The starting design was a 79-residue helical minibinder, modelled with its first and third helices lying against a tail protein from a viral metagenome. All structures were computed, and effects on binding were inferred from the predicted interfaces rather than measured.

Target sequence: MMIKGLGLSETKDYISEYDKGVEKTTWKIGVLDSDIFDLVGGNVLNRLSAMTEVVRFGLKGFANFKDNSGNEITFHTTNRIIGAVTYKIVADSIMKVIPPEIKYELANEIIKLSQLSEQEIKN

Starting binder: SFQMTASEQRFAEQMMPYFERRREQSGSSAAPLTDEEKAKLREIIERMFERRAERGPDADWDDALEELDDEVEAFFASL

The two are predicted to dock like this:
């Protein structure tokens, strides 16, 4: 079996530990590039607000995410420019509706993927 | 008589080990939090969700997390 990390354009599907529904929400997460990881990911243990930024940069999509009325929520992004790089980040309208325990789970998984990918690049 | 939703309760449960670990790394104490101290932390988290409920559906989650961080640090400083 080969273990490999994700490239910057690749994603992984994640299902929350707390999702007990029949049709589960699938969260698409990716890795943070090293500049973003240094900027926000390294501060997560010091400030919870950094977790929101990790999700904003690292969540790449989802499926079967519904509002309280049962309507499908459509994933979308906005642009954020940092230095010379334009990043597609999760829109505020999406961030507002993600449950808090899910944001925490996603942030931790994005950090784990980013650390694993960083190790693979160095090797 | 405020009560957290199931989602909010799950978050509070996730935050307990997070804040405990954060305190251990920043302080000189190696002792685990007592049950009374954990109960106080849960009250602080509950107050955050109560404030968000009072502010309505447009409440800023980032502001709530900053308030939570500040209250927890103040609590740890008082121990």
């Amino acid at each position: 079996m080969m273990i490999k990390g994700l490239g910057l354009s690749e994603t992984k599907d994640y299902i929350s530990e707390y999702d007990k529904g029949v049709e589960k929400t699938t969260w698409k997460i990716g890795v943070l590039d090293s500049d973003i990881f240094d900027l926000v990911g390294g501060n997560v243990l010091n400030r919870l607000s950094a977790m929101t930024e990790v999700v904003r940069f690292g969540l790449k999509g989802f499926a079967n995410f519904k509002d309280n009325s049962g309507n499908e929520i459509t994933f979308h992004t906005t642009n954020r420019i940092i230095g010379a790089v334009t990043y597609k980040i999760v829109a505020d309208s999406i961030m507002k509706v993600i449950p808090p325990e899910i944001k925490y789970e996603l942030a931790n998984e994005i950090i784990k993927l980013s650390q694993l990918s960083e190790q693979e690049i160095k090797n | 008589s405020f009560q957290m939703t199931a989602s909010e309760q799950r978050f509070a449960e996730q935050m307990m080990p997070y804040f405990e670990r954060r305190r251990e790394q920043s302080g000189s104490s190696a002792a685990p939090l007592t049950d009374e101290e954990k109960a106080k932390l849960r009250e602080i988290i509950e107050r955050m969700f109560e404030r968000r409920a009072e502010r309505g559906p447009d409440a800023d989650w980032d502001d709530a997390l900053e308030e939570l961080d500040d209250e927890v640090e103040a609590f740890f400083a008082s121990l």

The binder's Met15, Tyr18, Phe19, Leu65 and Leu68 gathered around target Leu48, while its Phe11, Phe49 and Trp61 covered target Pro100. Salt bridges joined binder Arg10 to target Glu101, binder Asp62 to target Arg56, and binder Asp69 and Asp70 to target Arg47.

## Step 1: Positions 11, 19 and 22

Phe11→Leu, Phe19→Tyr and Arg22→Lys left predicted binding essentially unchanged. Leu11 traded target Pro100 for Tyr104, Tyr19 still met target Leu48, and Lys22 lost target Leu45 but kept the hydrogen bond to the Asn46 backbone. Similar side chains apparently did similar work, and the starting design was retained.

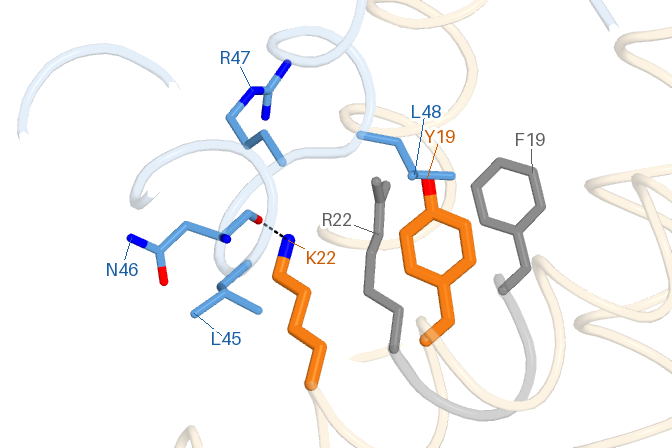
Arg22→Lys and Phe19→Tyr near target Leu45, Asn46 and Leu48, with old side chains gray, new ones orange and target residues blue. These views use one predicted model apiece and draw its polar contacts as dashes; some don't hold up in repeat predictions, and the text doesn't count them.

## Step 2: Positions 7, 65 and 69

Ser7→Ala, Leu65→Pro and Asp69→Met were predicted to be very harmful, and no reliable complex emerged. Alanine lacked the hydroxyl that had bonded to target Glu101, and methionine lacked the charge that had paired with target Arg47. Proline may also have distorted helix 3.

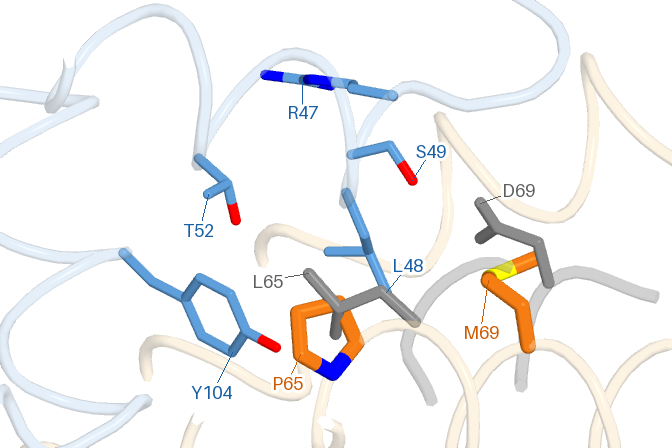
Leu65→Pro and Asp69→Met with target Arg47, Leu48 and Ser49.

## Step 3: Positions 11, 66 and 69

Phe11→Trp, Glu66→Phe and Asp69→Glu gave a far poorer predicted binder, whose placement was uncertain. Glu66 had only grazed the target. Tryptophan may have crowded target Pro100, or the longer acid may have fitted poorly beside target Arg47 despite keeping its charge.

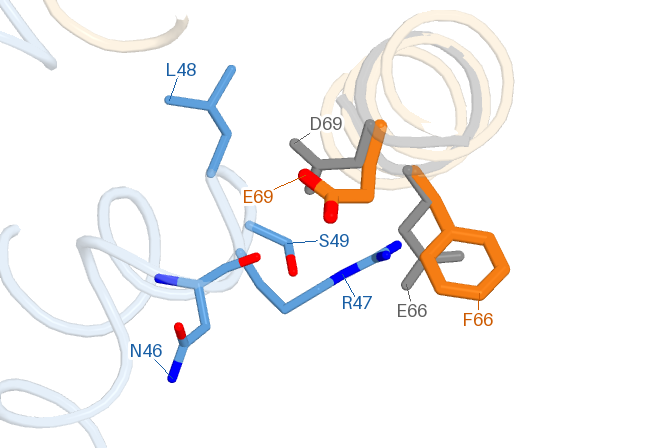
Asp69→Glu and Glu66→Phe, overlaid on the earlier pose near target Arg47 and Ser49.

## Step 4: Positions 10 and 18

With Arg10→Asn and Tyr18→Trp, predicted binding was reduced. Asn10 still touched target Tyr18 and Glu101, but without a salt bridge. Trp18 kept the hydrogen bond to the target's Val44 backbone, yet its packing shifted from Val44 and Tyr104 to Asn46 and Arg47, possibly a poorer seat for a large ring.

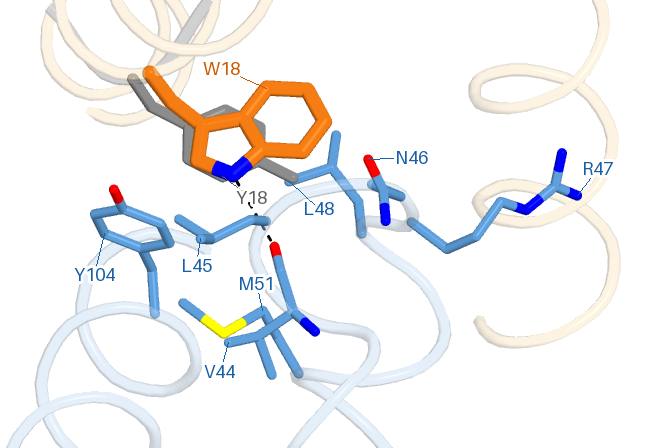
Binder Tyr18→Trp with target Val44, Leu45, Leu48 and Tyr104.

## Step 5: Positions 14, 22 and 73

The predicted effect of Gln14→Leu, Arg22→Lys and Glu73→Asp was strongly negative, leaving no dependable binding geometry. Lys22 had been tolerated earlier, and Glu73 had no consistent partner. Suspicion therefore fell on Leu14, which could not reproduce glutamine's hydrogen bond to target Tyr18.

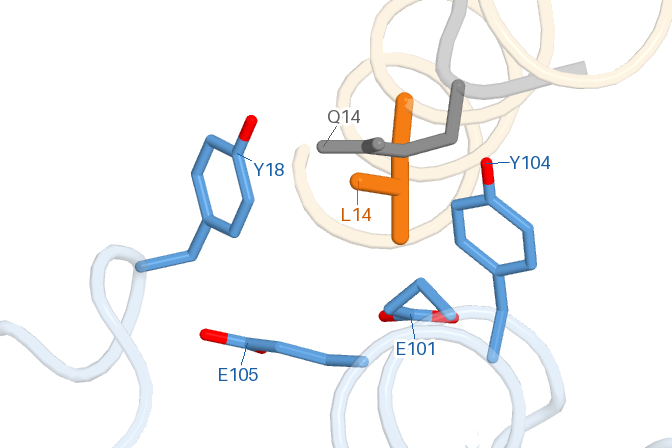
Gln14→Leu with target Tyr18, Glu101 and Tyr104.

## Step 6: Positions 22 and 65

The variant carrying Arg22→Leu and Leu65→Tyr was predicted to bind more weakly. Leu22 touched target Asn46 without bonding to its backbone, while Tyr65 lay against target Leu48 and Ser49. Binder Tyr18 lost target Val44 and binder Phe19 lost target Leu48, suggesting a disturbance across the hydrophobic cluster.

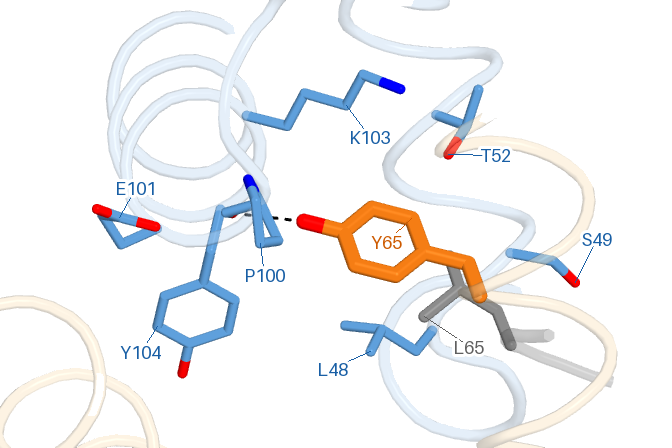
Leu65→Tyr with target Leu48, Ser49 and Thr52.

## Step 7: Positions 15, 22 and 30

Met15→Ala, Arg22→Lys and Ala30→Gly were predicted to be harmless, but were not kept. Ala15 gave up target Leu48 and Tyr104, Lys22 preserved the bond to target Asn46, and loop position 30 remained without a stable partner. New hydrogen bonds from binder Tyr18 to the target backbone may have offset the lost packing.

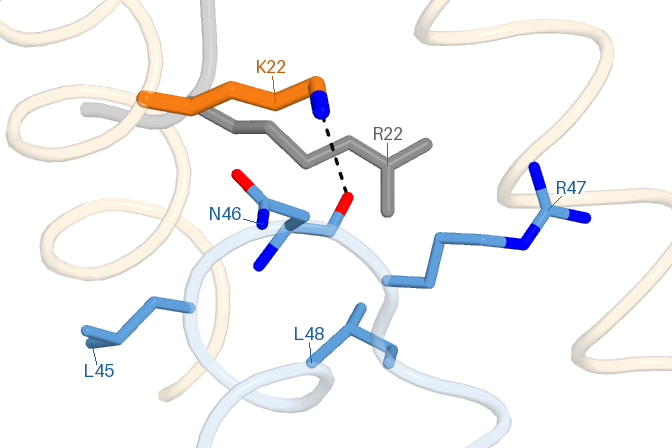
Arg22→Lys near target Leu45 and Asn46.

## Step 8: Positions 7 and 65

Ser7→His and Leu65→Ile improved predicted binding. Histidine kept serine's hydrogen bond to target Glu101 and added packing against that residue and Pro99, as a polar ring can. Ile65 held target Leu48 and also reached Ser49. Either replacement could have contributed, and both were carried forward in the best design so far.

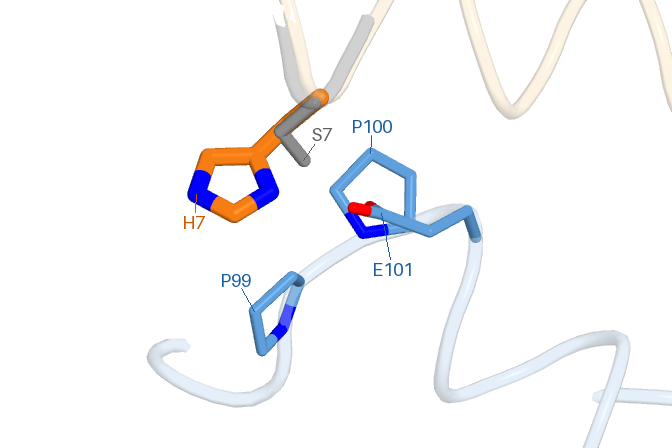
Ser7→His beside target Pro99, Pro100 and Glu101.

## Step 9: Positions 10 and 22

Arg10→Lys and Arg22→Pro made a poorer predicted binder than the best design so far. Although still positive, Lys10 lost the salt bridge to target Glu101. Pro22 forfeited arginine's hydrogen bonds to the target backbone at Leu45 and Asn46, and may have strained helix 1.

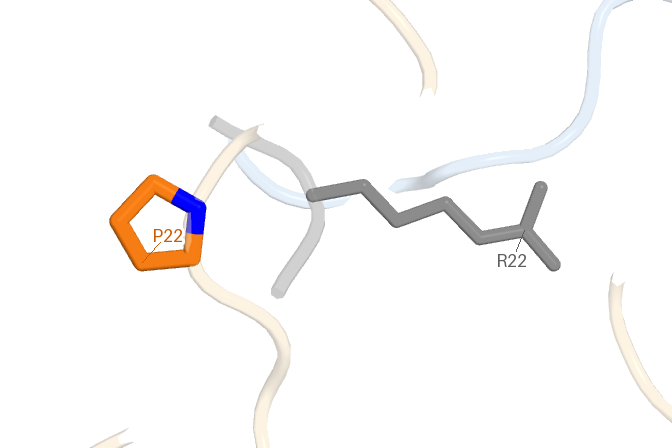
Arg22→Pro, with the old binder overlaid on the new pose and no target residue near enough to draw.

## Step 10: Positions 14, 18 and 21

Gln14→Met, Tyr18→Phe and Arg21→Lys had a negative predicted effect. Each removed hydrogen bonding to the target: position 14 to Tyr18 and Glu101, position 18 to the Val44 and Leu45 backbone, and position 21 to Tyr104. Met14 and Phe18 still packed extensively, suggesting that nonpolar contact could not replace those bonds.

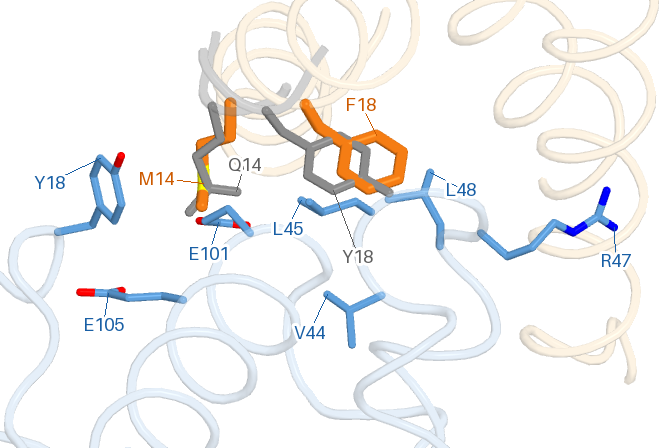
Binder Tyr18→Phe and Gln14→Met with target Tyr18, Val44, Leu45 and Glu101.

## Step 11: Positions 7 and 65

Predicted binding fell sharply with His7→Phe and Ile65→Val, and the binder could not be placed reliably. Phenylalanine offered a ring but no hydrogen bond for target Glu101, while the smaller valine may have underfilled the space beside target Leu48.

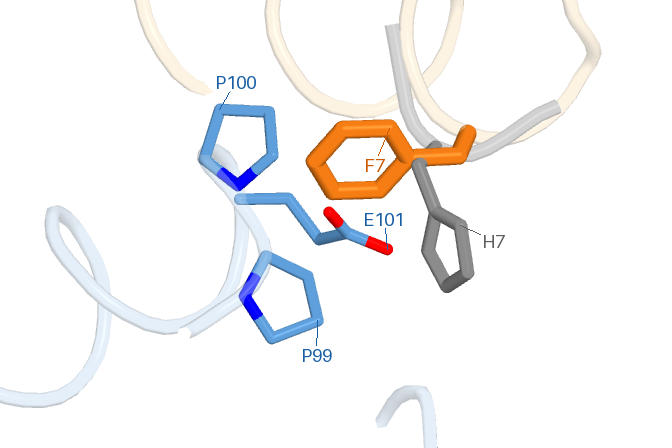
His7→Phe, overlaid on the earlier pose beside target Pro99, Pro100 and Glu101.

## Step 12: Positions 21, 22 and 69

Arg21→Val, Arg22→Thr and Asp69→Ala were predicted to be severely harmful, with no trustworthy pose. Both arginines had formed hydrogen bonds to the target. Asp69 had paired with target Arg47 and bonded to the backbone of Leu48 and Ser49, so its loss plausibly removed an anchor for helix 3.

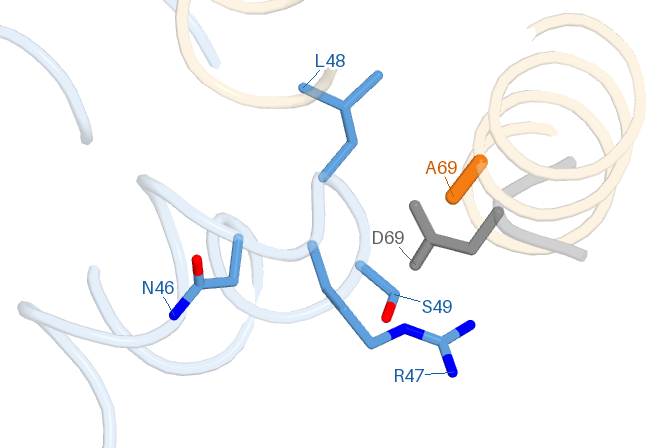
Asp69→Ala with target Arg47, Leu48 and Ser49.

## Step 13: Positions 10, 47 and 73

With Arg10→Asn, Arg47→Asn and Glu73→Asp, the binder was predicted to bind much more tightly. Asn10 exchanged the salt bridge to target Glu101 for a hydrogen bond. Asp73 kept the salt bridge that Glu73 had by then formed with target Arg47, while binder position 47 had no lasting contact before or after. Elsewhere, binder Tyr18 gained a hydrogen bond to the target's Leu48 backbone, and binder Trp61 one to target Tyr104, each giving up another.

These exchanges did not readily explain so large a gain. All three replacements entered the best design so far, although Asn10 and Asp73 had each appeared in a poorer combination.

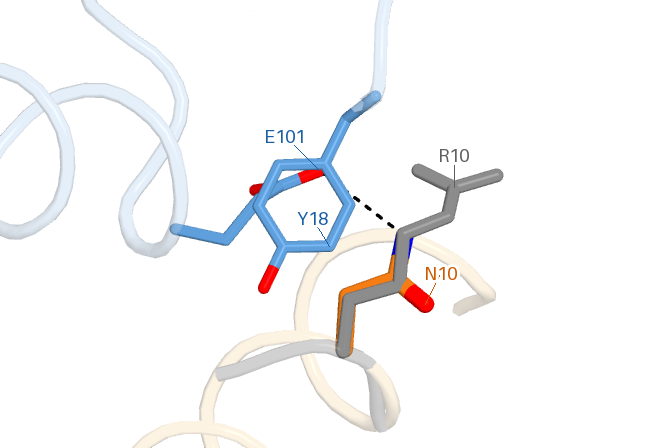
Arg10→Asn beside target Tyr18 and Glu101.

## Step 14: Positions 14, 25 and 66

Gln14→Phe, Gln25→Arg and Glu66→Ala greatly reduced predicted binding. Phe14 lay against target Tyr104 and Glu105 but lost the bond to the Glu101 backbone, and Arg25 stayed on target Leu45. In the best design so far, Glu66 formed a salt bridge with target Arg47, which alanine could not supply.

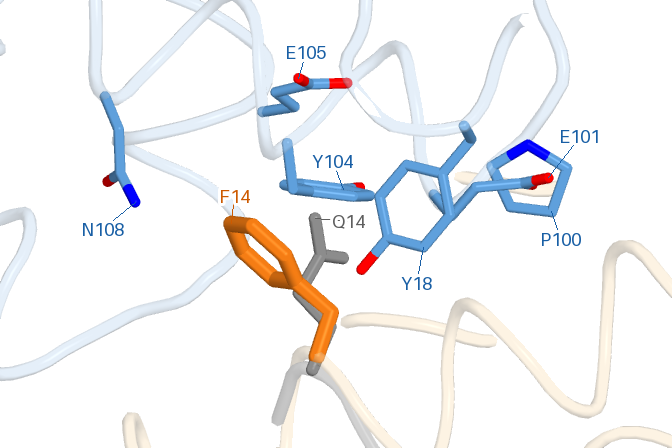
Gln14→Phe with target Glu101, Tyr104 and Glu105.

## Step 15: Positions 11 and 66

Phe11→Leu and Glu66→Ile produced a much poorer predicted binder. Leu11 lost target Tyr104, Ile66 lost the bridge to target Arg47, and binder His7 no longer rested on target Pro99 through Glu101. Since Leu11 had been tolerated in step 1, the missing acid seemed the likelier cause, though the background had changed.

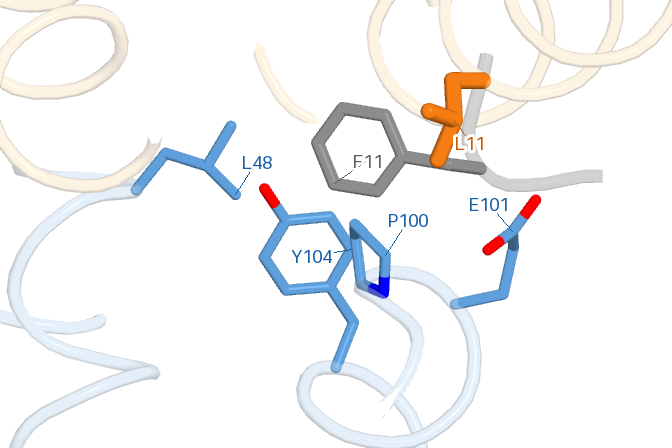
Phe11→Leu with target Pro100, Glu101 and Tyr104.

## Step 16: Positions 19 and 66

For Phe19→Tyr and Glu66→Ala, the predicted effect was strongly negative. Tyr19 only brushed target Leu48, the bridge from position 66 to target Arg47 vanished, and binder His7 again lost its packing. The earlier tolerance of Tyr19 pointed to the acid as the more probable cause.

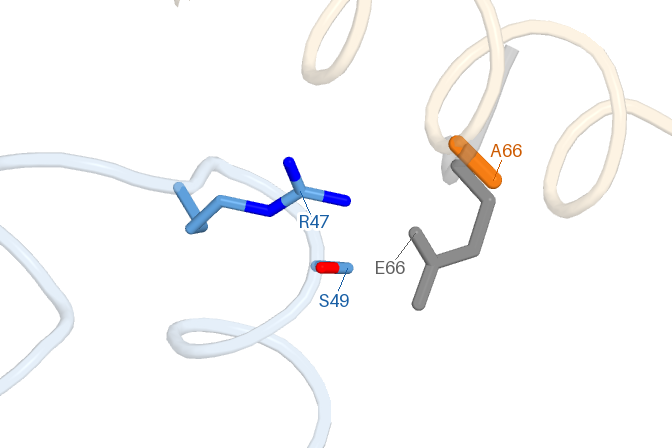
Glu66→Ala near target Arg47 and Ser49.

## Step 17: Positions 14, 64 and 66

The design with Gln14→Phe, Ala64→Val and Glu66→Ala was predicted to bind far more weakly, and its position was unresolved. Ala64 had made no regular target contact. The other two replacements removed side chains that had bonded to target Glu101 and Arg47, a plausible reason for the decline.

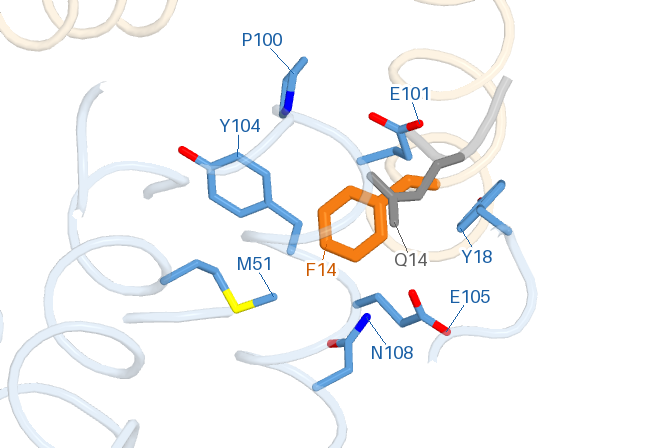
Gln14→Phe, overlaid on the earlier pose near target Tyr18, Glu101 and Tyr104.

## The resulting interface

The best design overall came from step 13 and carried Ser7→His, Arg10→Asn, Arg47→Asn, Leu65→Ile and Glu73→Asp. It was a far better predicted binder than the start, with a confidently modelled interface.

Final binder: SFQMTAHEQNFAEQMMPYFERRREQSGSSAAPLTDEEKAKLREIIENMFERRAERGPDADWDDAIEELDDEVDAFFASL

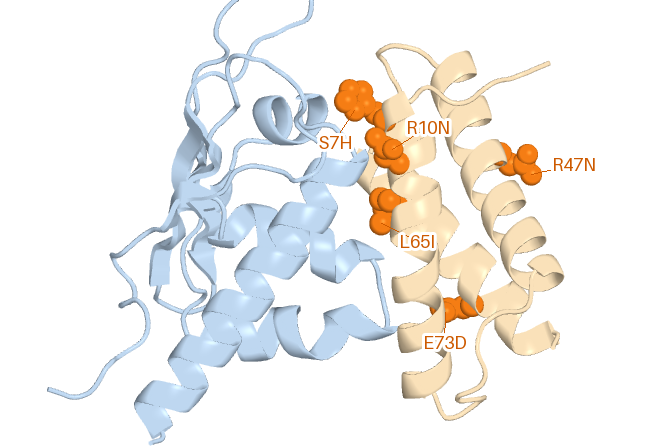
The final complex, with the target pale blue, the binder pale orange and side chains that differ from the start as orange spheres.

Because replacements always came in groups, preferences at single positions remained inferences. The predictions favored hydrophobic cover for target Leu48, including Phe19, Leu68 and isoleucine or leucine at binder position 65, although Met15 appeared dispensable. The binder's aromatic Phe11, Phe49 and Trp61 covered target Pro100.

Along helix 1, the predictions favored side chains that could both pack and form hydrogen bonds: His7, Asn10 and Gln14 around target Glu101, and Tyr18 with arginine or lysine at 22 against the target backbone from Val44 to Leu48. On helix 3 they favored acids, with Asp62 facing target Arg56, and Glu66, Asp69, Asp70 and Asp73 around target Arg47.

They disfavored combinations that replaced binder Tyr18, Glu66 or Asp69, put nonpolar side chains at 7, 14 or 22, placed valine or tyrosine at 65, or introduced proline into helix 1 or 3.